# Reshaping a nanobody against a bacterial DUF3630 protein

The target, a DUF3630 family protein or one domain of it: MGVDHSQSIYLPMSYELVDEVLESWCSAHQLQVSTEYKGEPVRSIQIVGARHSKIQIWVDPVSPAGIVSVHLWDYHSQRKEFSGPVDDLNTLLEEAYQLATKWLDRPKGNR

The starting binder, a 126-residue nanobody: QVQLVESGGGSVQAGGSLRLSCAASGNTFSLKSMGWFRQAPGKEREGVAALRRDGGFTYYADSVKGRFTVSLDNAKNTVYLQMNSLKPEDTALYYCAAGPFSFPPHGIHEGLFDYWGQGTQVTVSA

A model of the two together, with the target as the first chain:
């Protein structure tokens, strides 16, 4: 507040607008989020399926434009990005999760 | 629709330095990530370093951390790899890679990158 009225345009990239939503969402799905890796702040989740398949979801810091990206990757060639305004983060996470569960349900050797 | 051209490879004695460059051309607006992989004879290609064009986090393999620096000149669409304190173990064919997706914080995998250069040889003699 105060004298920084114009500085709302130059918000630093951060996880401050991400963390409450991400933690609640992860708790609801019984997922663990990693918040540091080798001294760097991260927000990443690993999901392991019954057939030893693995999925990683990670969330970027919110951009200066207020955009957040949620990334999905199967540790091979399947990848997807879900992006939108940070207010949509819960929806983006749920879209990624729905696709992740489909990827984890694939039979071994069948894709 | 993206072409990557590497340059700057060569031979150097252990302890020396080299700087690799990779110029991207074509539809470069779609690229979110750029970086470097390497492949030594008889080994699988491994990620070396990568960065995001939006200024997010940067990845380094443990074997090169502190010695290598990846950087980007957005105006030239060129990614660089500054390699200092080179060791014989760094001998490999170095590939530039780029793609429209981000990479996870703990590592890069070649399946995350759509576009590849032809490679530039780096040879480090003892």
């Amino acid at each position: 507040m105060g004298v920084d009225h114009s500085q709302s345009i130059y918000l630093p990239m951060s996880y401050e607008l991400v963390d409450e939503v991400l933690e609640s969402w992860c708790s609801a799905h019984q997922l663990q989020v990693s918040t540091e890796y080798k001294g760097e702040p991260v927000r990443s989740i690993q999901i392991v399926g019954a057939r030893h398949s693995k999925i990683q979801i990670w969330v970027d810091p919110v951009s200066p434009a207020g955009i957040v990206s949620v990334h999905l990757w199967d540790y091979h060639s399947q990848r997807k990005e879900f992006s939108g305004p940070v207010d949509d983060l819960n929806t983006l996470l749920e879209e990624a999760y729905q696709l992740a569960t489909k990827w984890l349900d694939r039979p071994k050797g069948n894709r | 629709q993206v072409q990557l051209v590497e340059s700057g490879g060569g031979s150097v004695q252990a302890g020396g330095s080299l700087r690799l460059s990779c110029a991207a051309s074509g539809n470069t607006f779609s690229l979110k990530s750029m970086g470097w992989f390497r492949q030594a004879p008889g080994k699988e290609r491994e990620g070396v370093a990568a960065l995001r064009r939006d200024g997010g986090f940067t990845y380094y393999a443990d074997s090169v951390k502190g010695r290598f620096t990846v950087s980007l000149d957005n105006a030239k669409n060129t990614v660089y790899l500054q390699m200092n304190s080179l060791k014989p173990e760094d001998t490999a064919l170095y590939y530039c890679a780029a793609g429209p997706f981000s990479f996870p914080p703990h590592g890069i995998h070649e399946g995350l990158f759509d576009y590849w250069g032809q490679g530039t040889q780096v040879t480090v003699s003892a």

The target site combines strand residues, including Trp58, Trp73, Arg79 and Glu81, with loop residues such as Met13, Lys38, Asp60 and Pro61. Numbering runs sequentially along each chain, without an antibody scheme. Nothing here is measured in a lab: every structure and outcome is a computed prediction.

Each round changes the incumbent, the best binder so far. The starting nanobody has no reliably placed position on the target.

## The CDR3 loop

In round 1, the p.Arg52Lys and p.Leu112Val variant is predicted to engage the target less strongly than the incumbent. The changes keep a positive charge in CDR2 and shorten a hydrophobic CDR3 side chain. Neither design docks convincingly, so contacts offer no explanation.

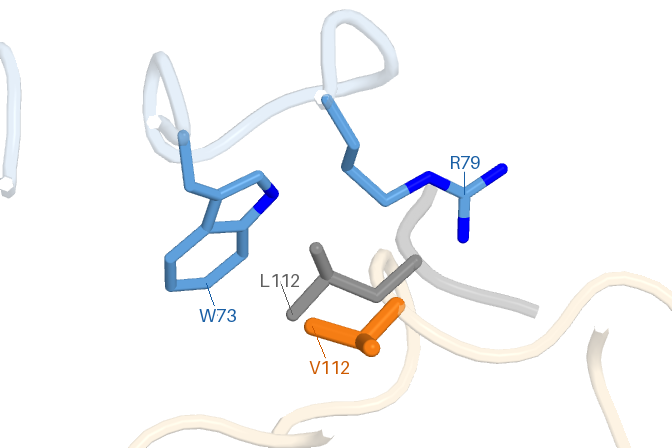
The binder's p.Leu112Val is shown with target Trp73 and Arg79, with the old side chain gray, the new one orange and target residues blue. The close-ups each come from a single predicted structure, whose polar contacts are dashed; some don't hold up in repeat predictions, and the text doesn't count them.

Introducing p.Phe101Arg in round 2 is expected to lower binding. A CDR3 aromatic ring becomes a flexible positive side chain, but the placement remains too uncertain to interpret.

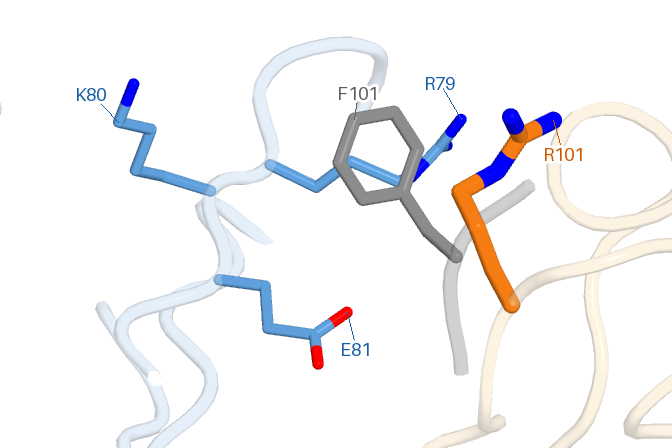
The change p.Phe101Arg is shown with target Arg79, Lys80 and Glu81.

Round 3's binder, bearing p.Pro100Met, p.Gly111Asn and p.Leu112Asp, is modelled to stick worse than the incumbent. Replacing proline and glycine can alter a loop's shape, though no dependable complex emerges to test that idea.

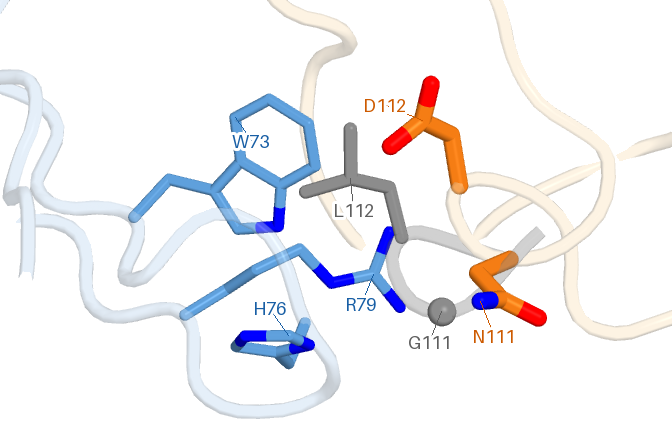
The changes p.Gly111Asn and p.Leu112Asp appear with target Trp73, His76 and Arg79.

With p.Phe101Gln, p.Pro104Arg and p.Gly111Gln in round 4, predicted binding weakens. All three put long polar side chains into CDR3, and the binder's position stays unresolved.

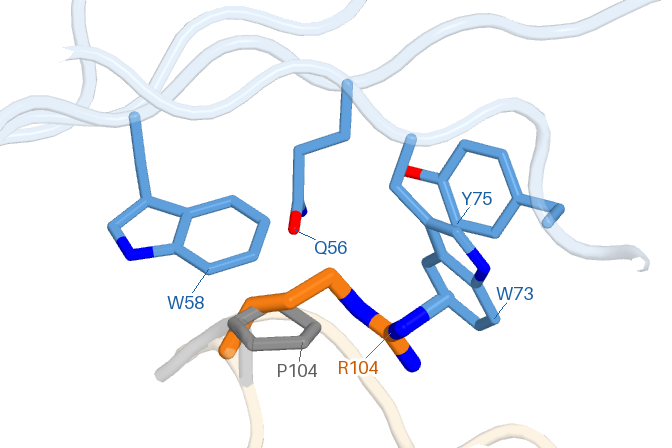
The change p.Pro104Arg appears with target Gln56, Trp58, Trp73 and Tyr75.

In round 5, the p.Phe101Trp, p.His109Asn and p.Asp114Tyr variant is predicted to engage less strongly. Aromatic surface grows at two positions and disappears at another, again without interpretable contacts.

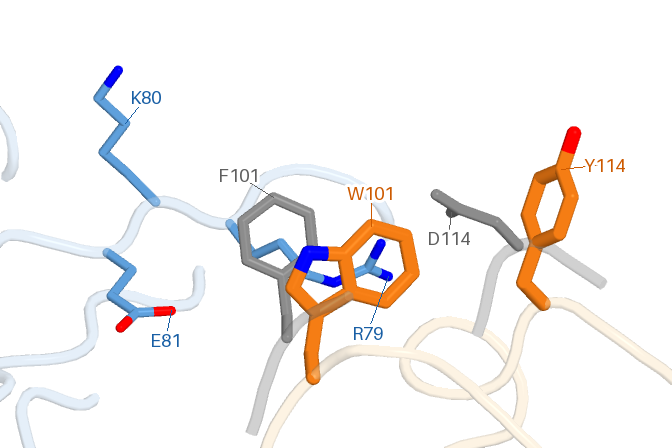
The changes p.Phe101Trp and p.Asp114Tyr are drawn with target Arg79, Lys80 and Glu81.

Introducing p.Phe103Ile and p.Gly111Ala in round 6 is expected to raise binding. The nanobody now docks credibly: Ile103 makes a backbone hydrogen bond to target Trp58, and Ala111 grazes target His76, Ser77 and Arg79. A backbone bond needs no particular side chain, so the benefit may come from loop shape. Both changes carry forward, their contributions unseparated.

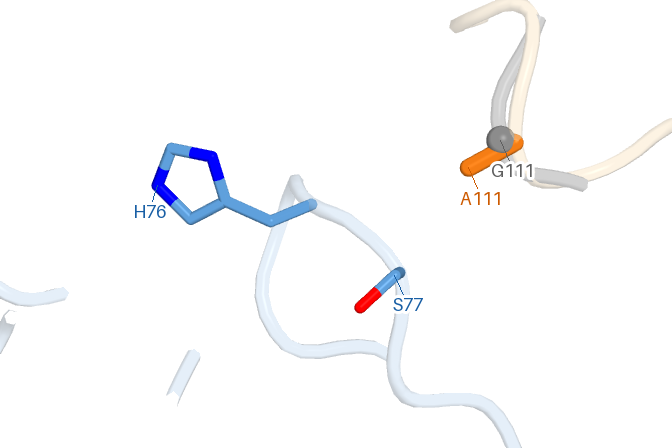
The change p.Gly111Ala is drawn with target His76 and Ser77.

## CDR2 and the target's Asp60 loop

Round 7's binder, bearing p.Gly55Phe, is modelled to stick better than the incumbent. Gly55 has no lasting contact, whereas Phe55 rests against target Met13, Asp60 and Ser63. Covering the hydrophobic methionine with a ring plausibly explains the gain, and the change is kept.

The binder also shifts. Its Phe57 moves from target Glu40 to Pro61, its Arg52 stops packing against target Asp60 though the two pair by charge, and its Lys65 loses a hydrogen bond to the target's Lys38 backbone. Binder Asp54 comes near the like-charged target Asp60.

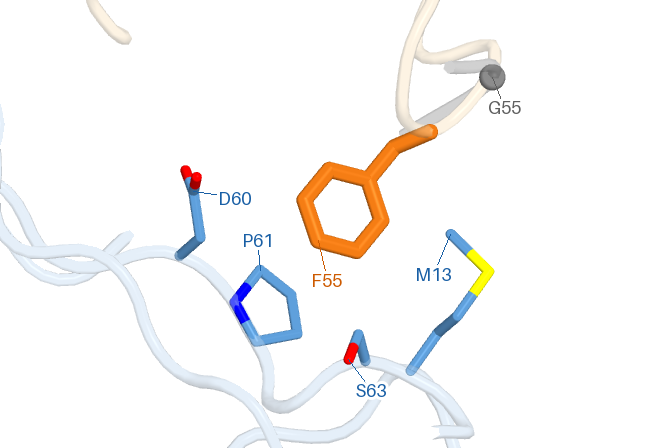
The change p.Gly55Phe is shown with target Met13, Asp60, Pro61 and Ser63, the old binder overlaid on the new pose.

With p.Arg52Asn and p.Ala111Val in round 8, predicted binding weakens sharply and the docking becomes unreliable. Neutral asparagine cannot reproduce Arg52's salt bridge with target Asp60. Ala111 by now packs against target His76 and makes a backbone hydrogen bond to Arg79, where branched valine may crowd the fit. Either change could be responsible.

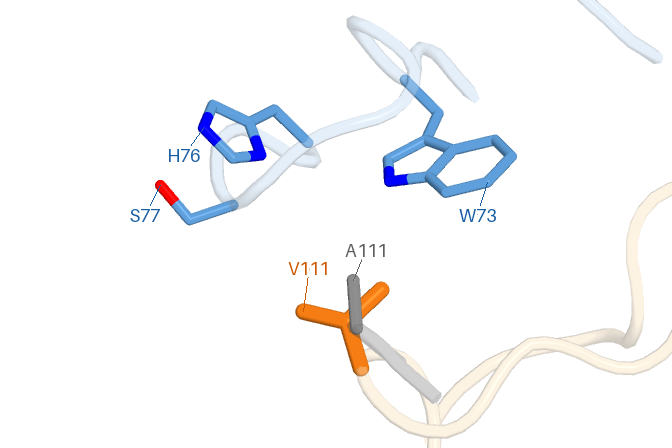
The change p.Ala111Val is shown with target Trp73, His76 and Ser77.

In round 9, the p.Phe55Ser, p.Phe101Glu and p.Asp114Gln variant is predicted to engage far less strongly. It gives up the ring against target Met13 and another against target Arg79, which Asp114 only brushes. No clear placement survives. Glutamate might seem a natural partner for arginine, but it does not rescue this combination.

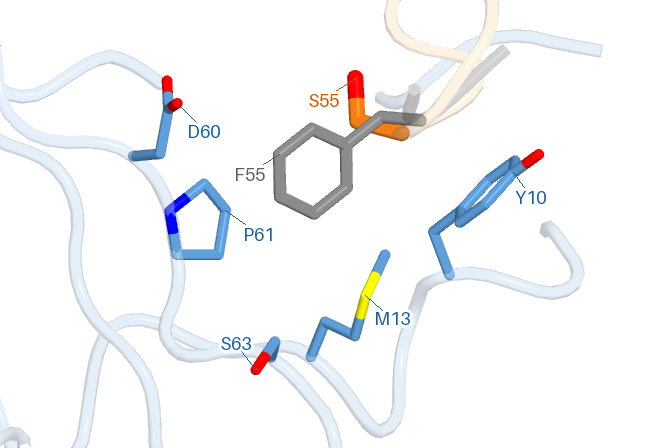
The change p.Phe55Ser appears with target Tyr10, Met13, Asp60, Pro61 and Ser63.

## The target's tryptophans and Arg79

Introducing p.Pro104Lys and p.Asp114Ser in round 10 is expected to lower binding greatly, and the binder loses its defined position. Pro104 lies against target Trp58 and Trp73, while Asp114 is marginal. Proline's rigid ring suits flat aromatic faces, making its loss the likelier cause.

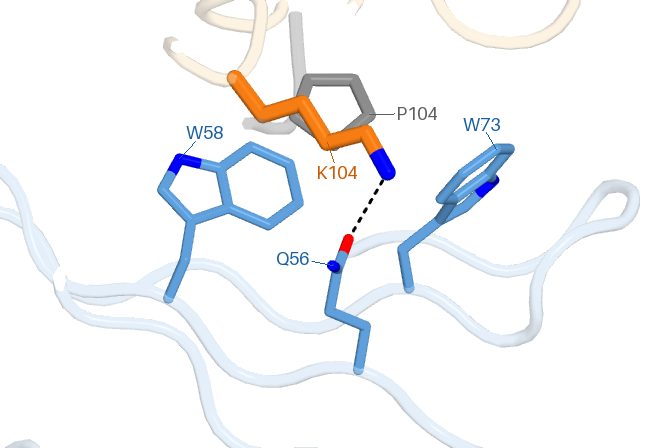
The change p.Pro104Lys appears with target Gln56, Trp58 and Trp73.

Round 11's binder, bearing p.Gly99Asp, is modelled to stick about as well as the incumbent. Where glycine has no persistent partner, Asp99 forms a salt bridge with target Arg79, but binder Ala111 loses its backbone hydrogen bond to that residue. The two effects may cancel, and the incumbent stays.

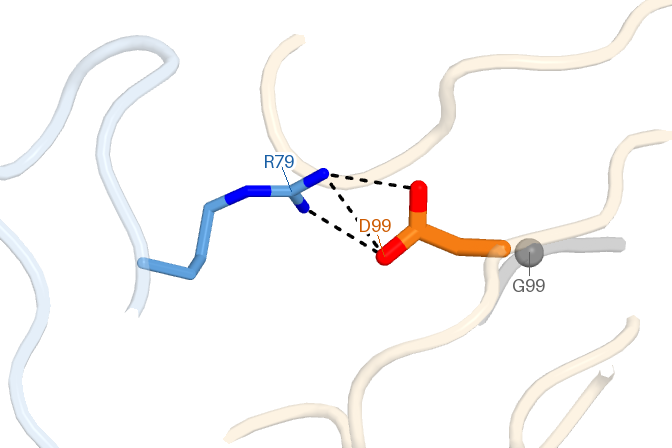
The change p.Gly99Asp is drawn with target Arg79.

With p.Lys32Met, p.His109Asn and p.Phe113Gln in round 12, predicted binding weakens greatly, leaving no trustworthy complex. Methionine lacks the charge for the CDR1 salt bridge between Lys32 and target Glu81, and asparagine lacks the ring that His109 lays on target Trp73. Phe113 only skims target Arg79. The blame cannot be divided.

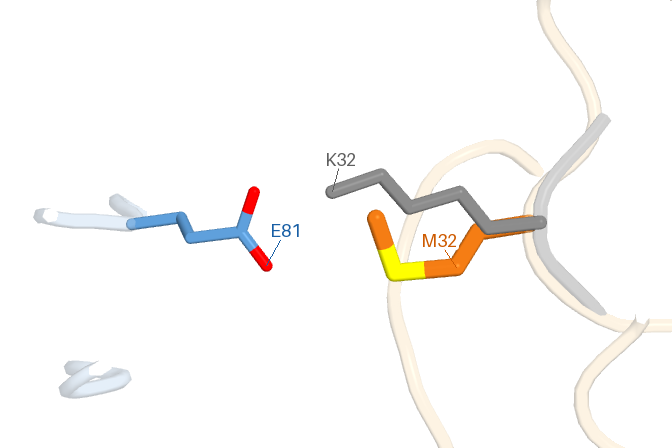
The change p.Lys32Met is drawn with target Glu81, the variant overlaid on the earlier design's pose.

In round 13, the p.Ser102Tyr variant is predicted to engage far less strongly. Ser102 lightly touches target Trp58, His71 and Glu81, and with tyrosine the binder no longer settles. This single change suggests a tight space: light contact does not imply room for a ring.

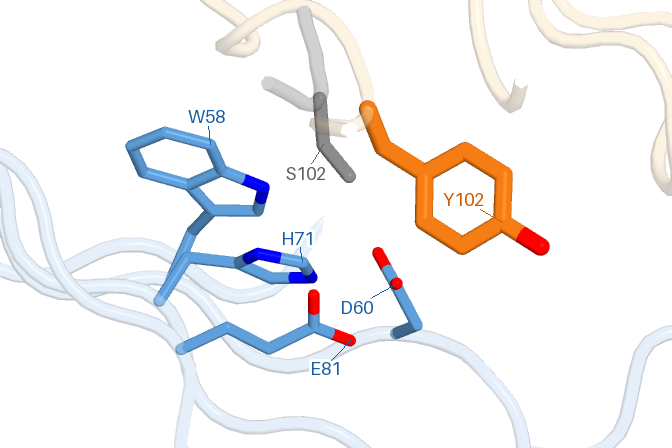
The change p.Ser102Tyr is shown with target Trp58, Asp60, His71 and Glu81.

Introducing p.Pro104Arg and p.Leu112Ile in round 14 is expected to lower binding steeply, and the docking becomes uncertain. Both original residues pack on target Trp73, the proline also on Trp58. Another long cation replacing Pro104 fares poorly, though isoleucine's different branching could also disturb the packing.

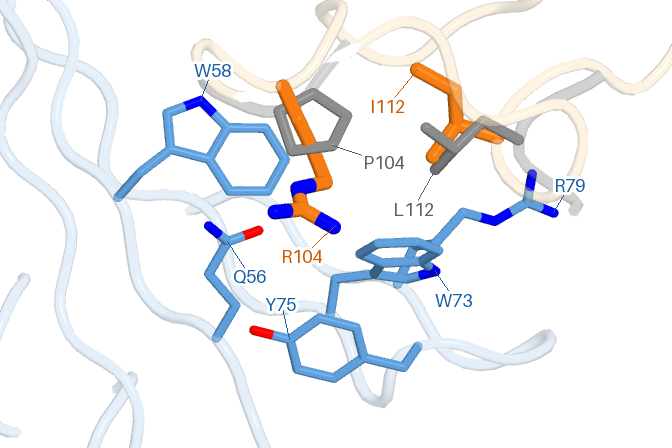
The changes p.Pro104Arg and p.Leu112Ile are shown with target Gln56, Trp58, Trp73, Tyr75 and Arg79.

## Across the site, from Pro61 to Glu81

Round 15's binder, bearing p.Arg52His and p.Phe57Leu, is modelled to stick worse than the incumbent. Arg52's salt bridge with target Asp60 and Phe57's packing on target Pro61 both dwindle to glancing contacts.

As the binder shifts, its Ser102 gains hydrogen bonds to target Trp58, Asp60 and His71, and its Asp54 leaves target Asp60. These apparently cannot offset the losses, which include binder Pro104's packing on target Trp73 and binder His106's backbone bond to target Tyr37.

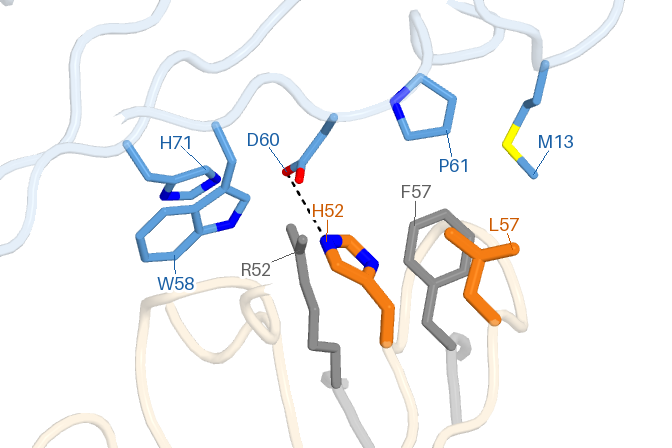
The changes p.Phe57Leu and p.Arg52His appear with target Met13, Trp58, Asp60, Pro61 and His71.

With p.Phe101Ile and p.Phe113Gly in round 16, predicted binding weakens and the placement turns doubtful. Both rings lie by target Arg79, Phe101 closely and Phe113 loosely. Isoleucine may cover the arginine less well, or glycine may loosen CDR3.

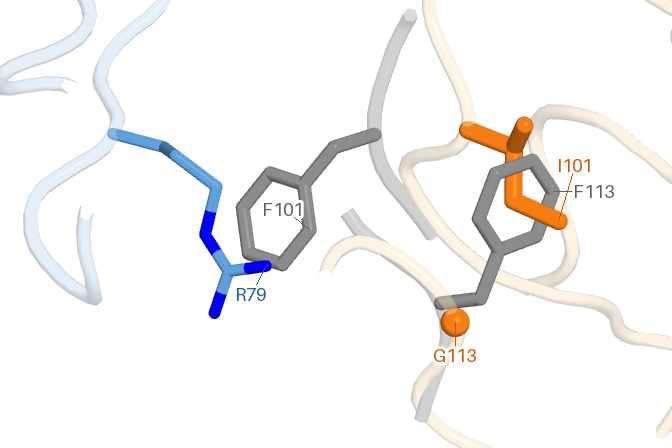
The changes p.Phe101Ile and p.Phe113Gly appear with target Arg79, the variant overlaid on the earlier design's pose.

In round 17, the p.Lys32Arg, p.Ser102Ala and p.His109Tyr variant is predicted to engage more strongly. Arg32 keeps the salt bridge with target Glu81, and Tyr109 keeps the packing on target Trp73. Ala102 still grazes target Trp58 and His71, though no longer Glu81. Tyrosine's broader ring may help, as may the departure of binder Asp54 from target Asp60, but no change is isolated. All three carry forward.

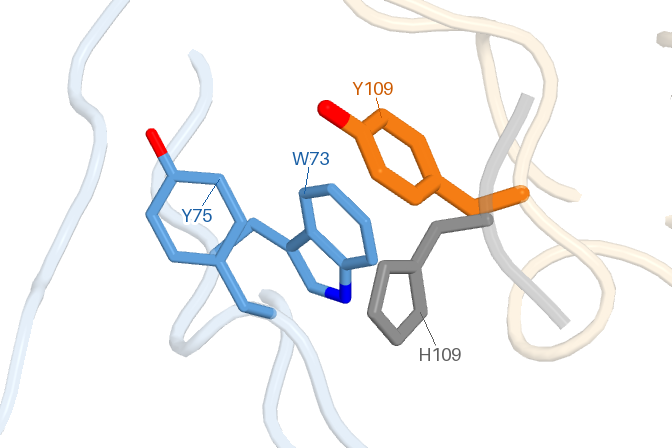
The change p.His109Tyr is drawn with target Trp73 and Tyr75.

Introducing p.Thr58Tyr in round 18 is expected to lower binding. This CDR2 threonine has no steady contact, and tyrosine merely brushes target Gly2 and Val3. Binder Asp114 gains a salt bridge with target Arg79, but binder Asp62 stops packing on target Lys38 and Asp54 again nears target Asp60. These costs may outweigh the gain.

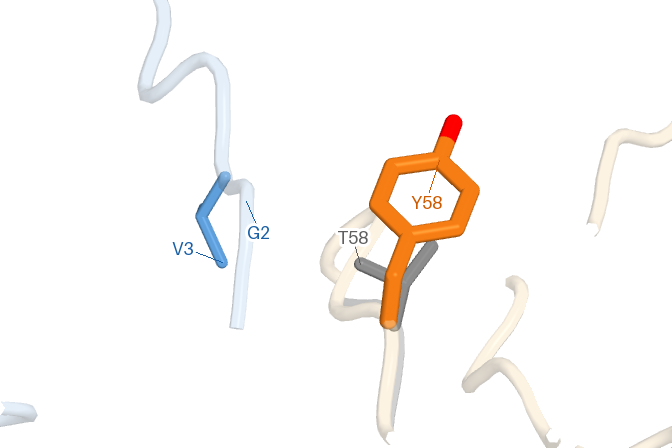
The change p.Thr58Tyr is drawn with target Gly2 and Val3.

Round 19's binder, bearing p.Gly99Asp, p.Phe101Arg and p.Ala111Gly, is modelled to stick far better than the incumbent. Asp99 adds a salt bridge with target Arg79, and Arg101 packs against that arginine as Phe101 did, despite their like charges. Gly111 gives up alanine's contacts with target His76 and Arg79 and just touches Ser77.

The binder shifts, and its Ala102 and Leu112 gain backbone hydrogen bonds to target Arg79. Binder His106 trades hydrogen bonds with target Tyr37 and Gln56 for packing on Lys38, which binder Asp62 no longer packs against.

Alone, on earlier incumbents, p.Gly99Asp is neutral and p.Phe101Arg unfavorable, so context appears to matter. Perhaps the aspartate offsets the paired positive charges while glycine lets the loop adjust. All three changes are kept.

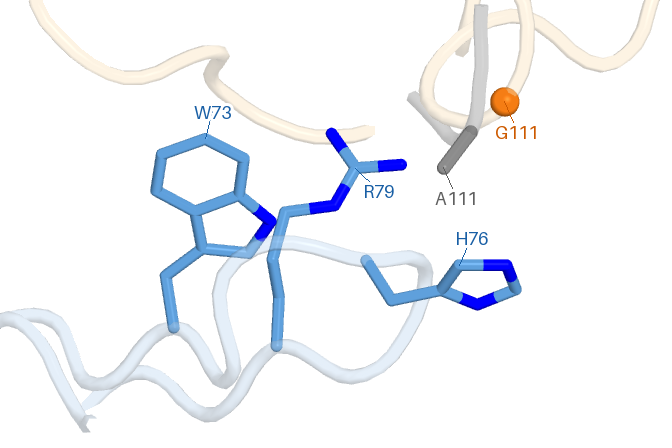
The change p.Ala111Gly is shown with target Trp73, His76 and Arg79.

## The assembled interface

The round 19 design is the overall best, with a confidently modelled interface and far stronger predicted binding than the start. It carries p.Lys32Arg, p.Gly55Phe, p.Gly99Asp, p.Phe101Arg, p.Ser102Ala, p.Phe103Ile and p.His109Tyr, with position 111 back to glycine.

Its sequence: QVQLVESGGGSVQAGGSLRLSCAASGNTFSLRSMGWFRQAPGKEREGVAALRRDFGFTYYADSVKGRFTVSLDNAKNTVYLQMNSLKPEDTALYYCAADPRAIPPHGIYEGLFDYWGQGTQVTVSA

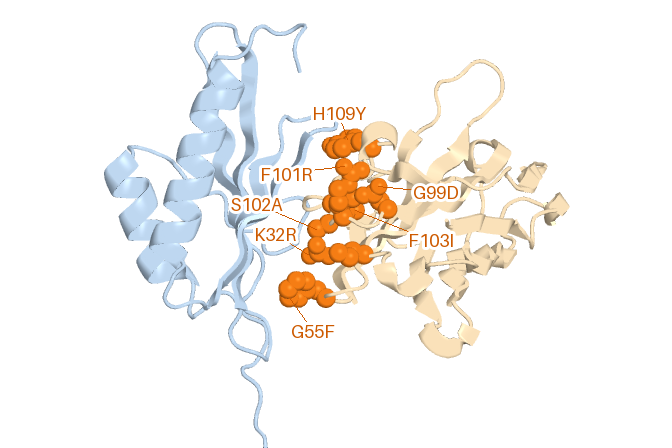
The whole final complex shows the target in pale blue and the binder in pale orange, with side chains that differ from the start as orange spheres.

The predictions favor rings and nonpolar side chains over the target's hydrophobic surfaces. Binder Pro104 and Pro105 cover target Trp58, while Pro104, Tyr109 and Leu112 cover target Trp73, and His106 meets target Tyr37 and Lys38. In CDR2, Phe55 lies on target Met13 and Phe57 on target Pro61.

They also favor complementary charges: binder Arg32 with target Glu81, Arg52 with target Asp60, and framework Asp62 with target Lys38. Target Arg79 is best served by a combination of binder Asp99, Arg101 and the backbones of Ala102 and Leu112, with glycine at 111.

They disfavor bulk at binder position 102 and tyrosine at 58. Less certainly, because the changes come in groups, they disfavor replacing Pro104 with a long cation, removing the positive charge at 32 or 52, and stripping the rings from 55, 57 or 109. An added salt bridge alone need not improve predicted binding if it displaces an existing contact.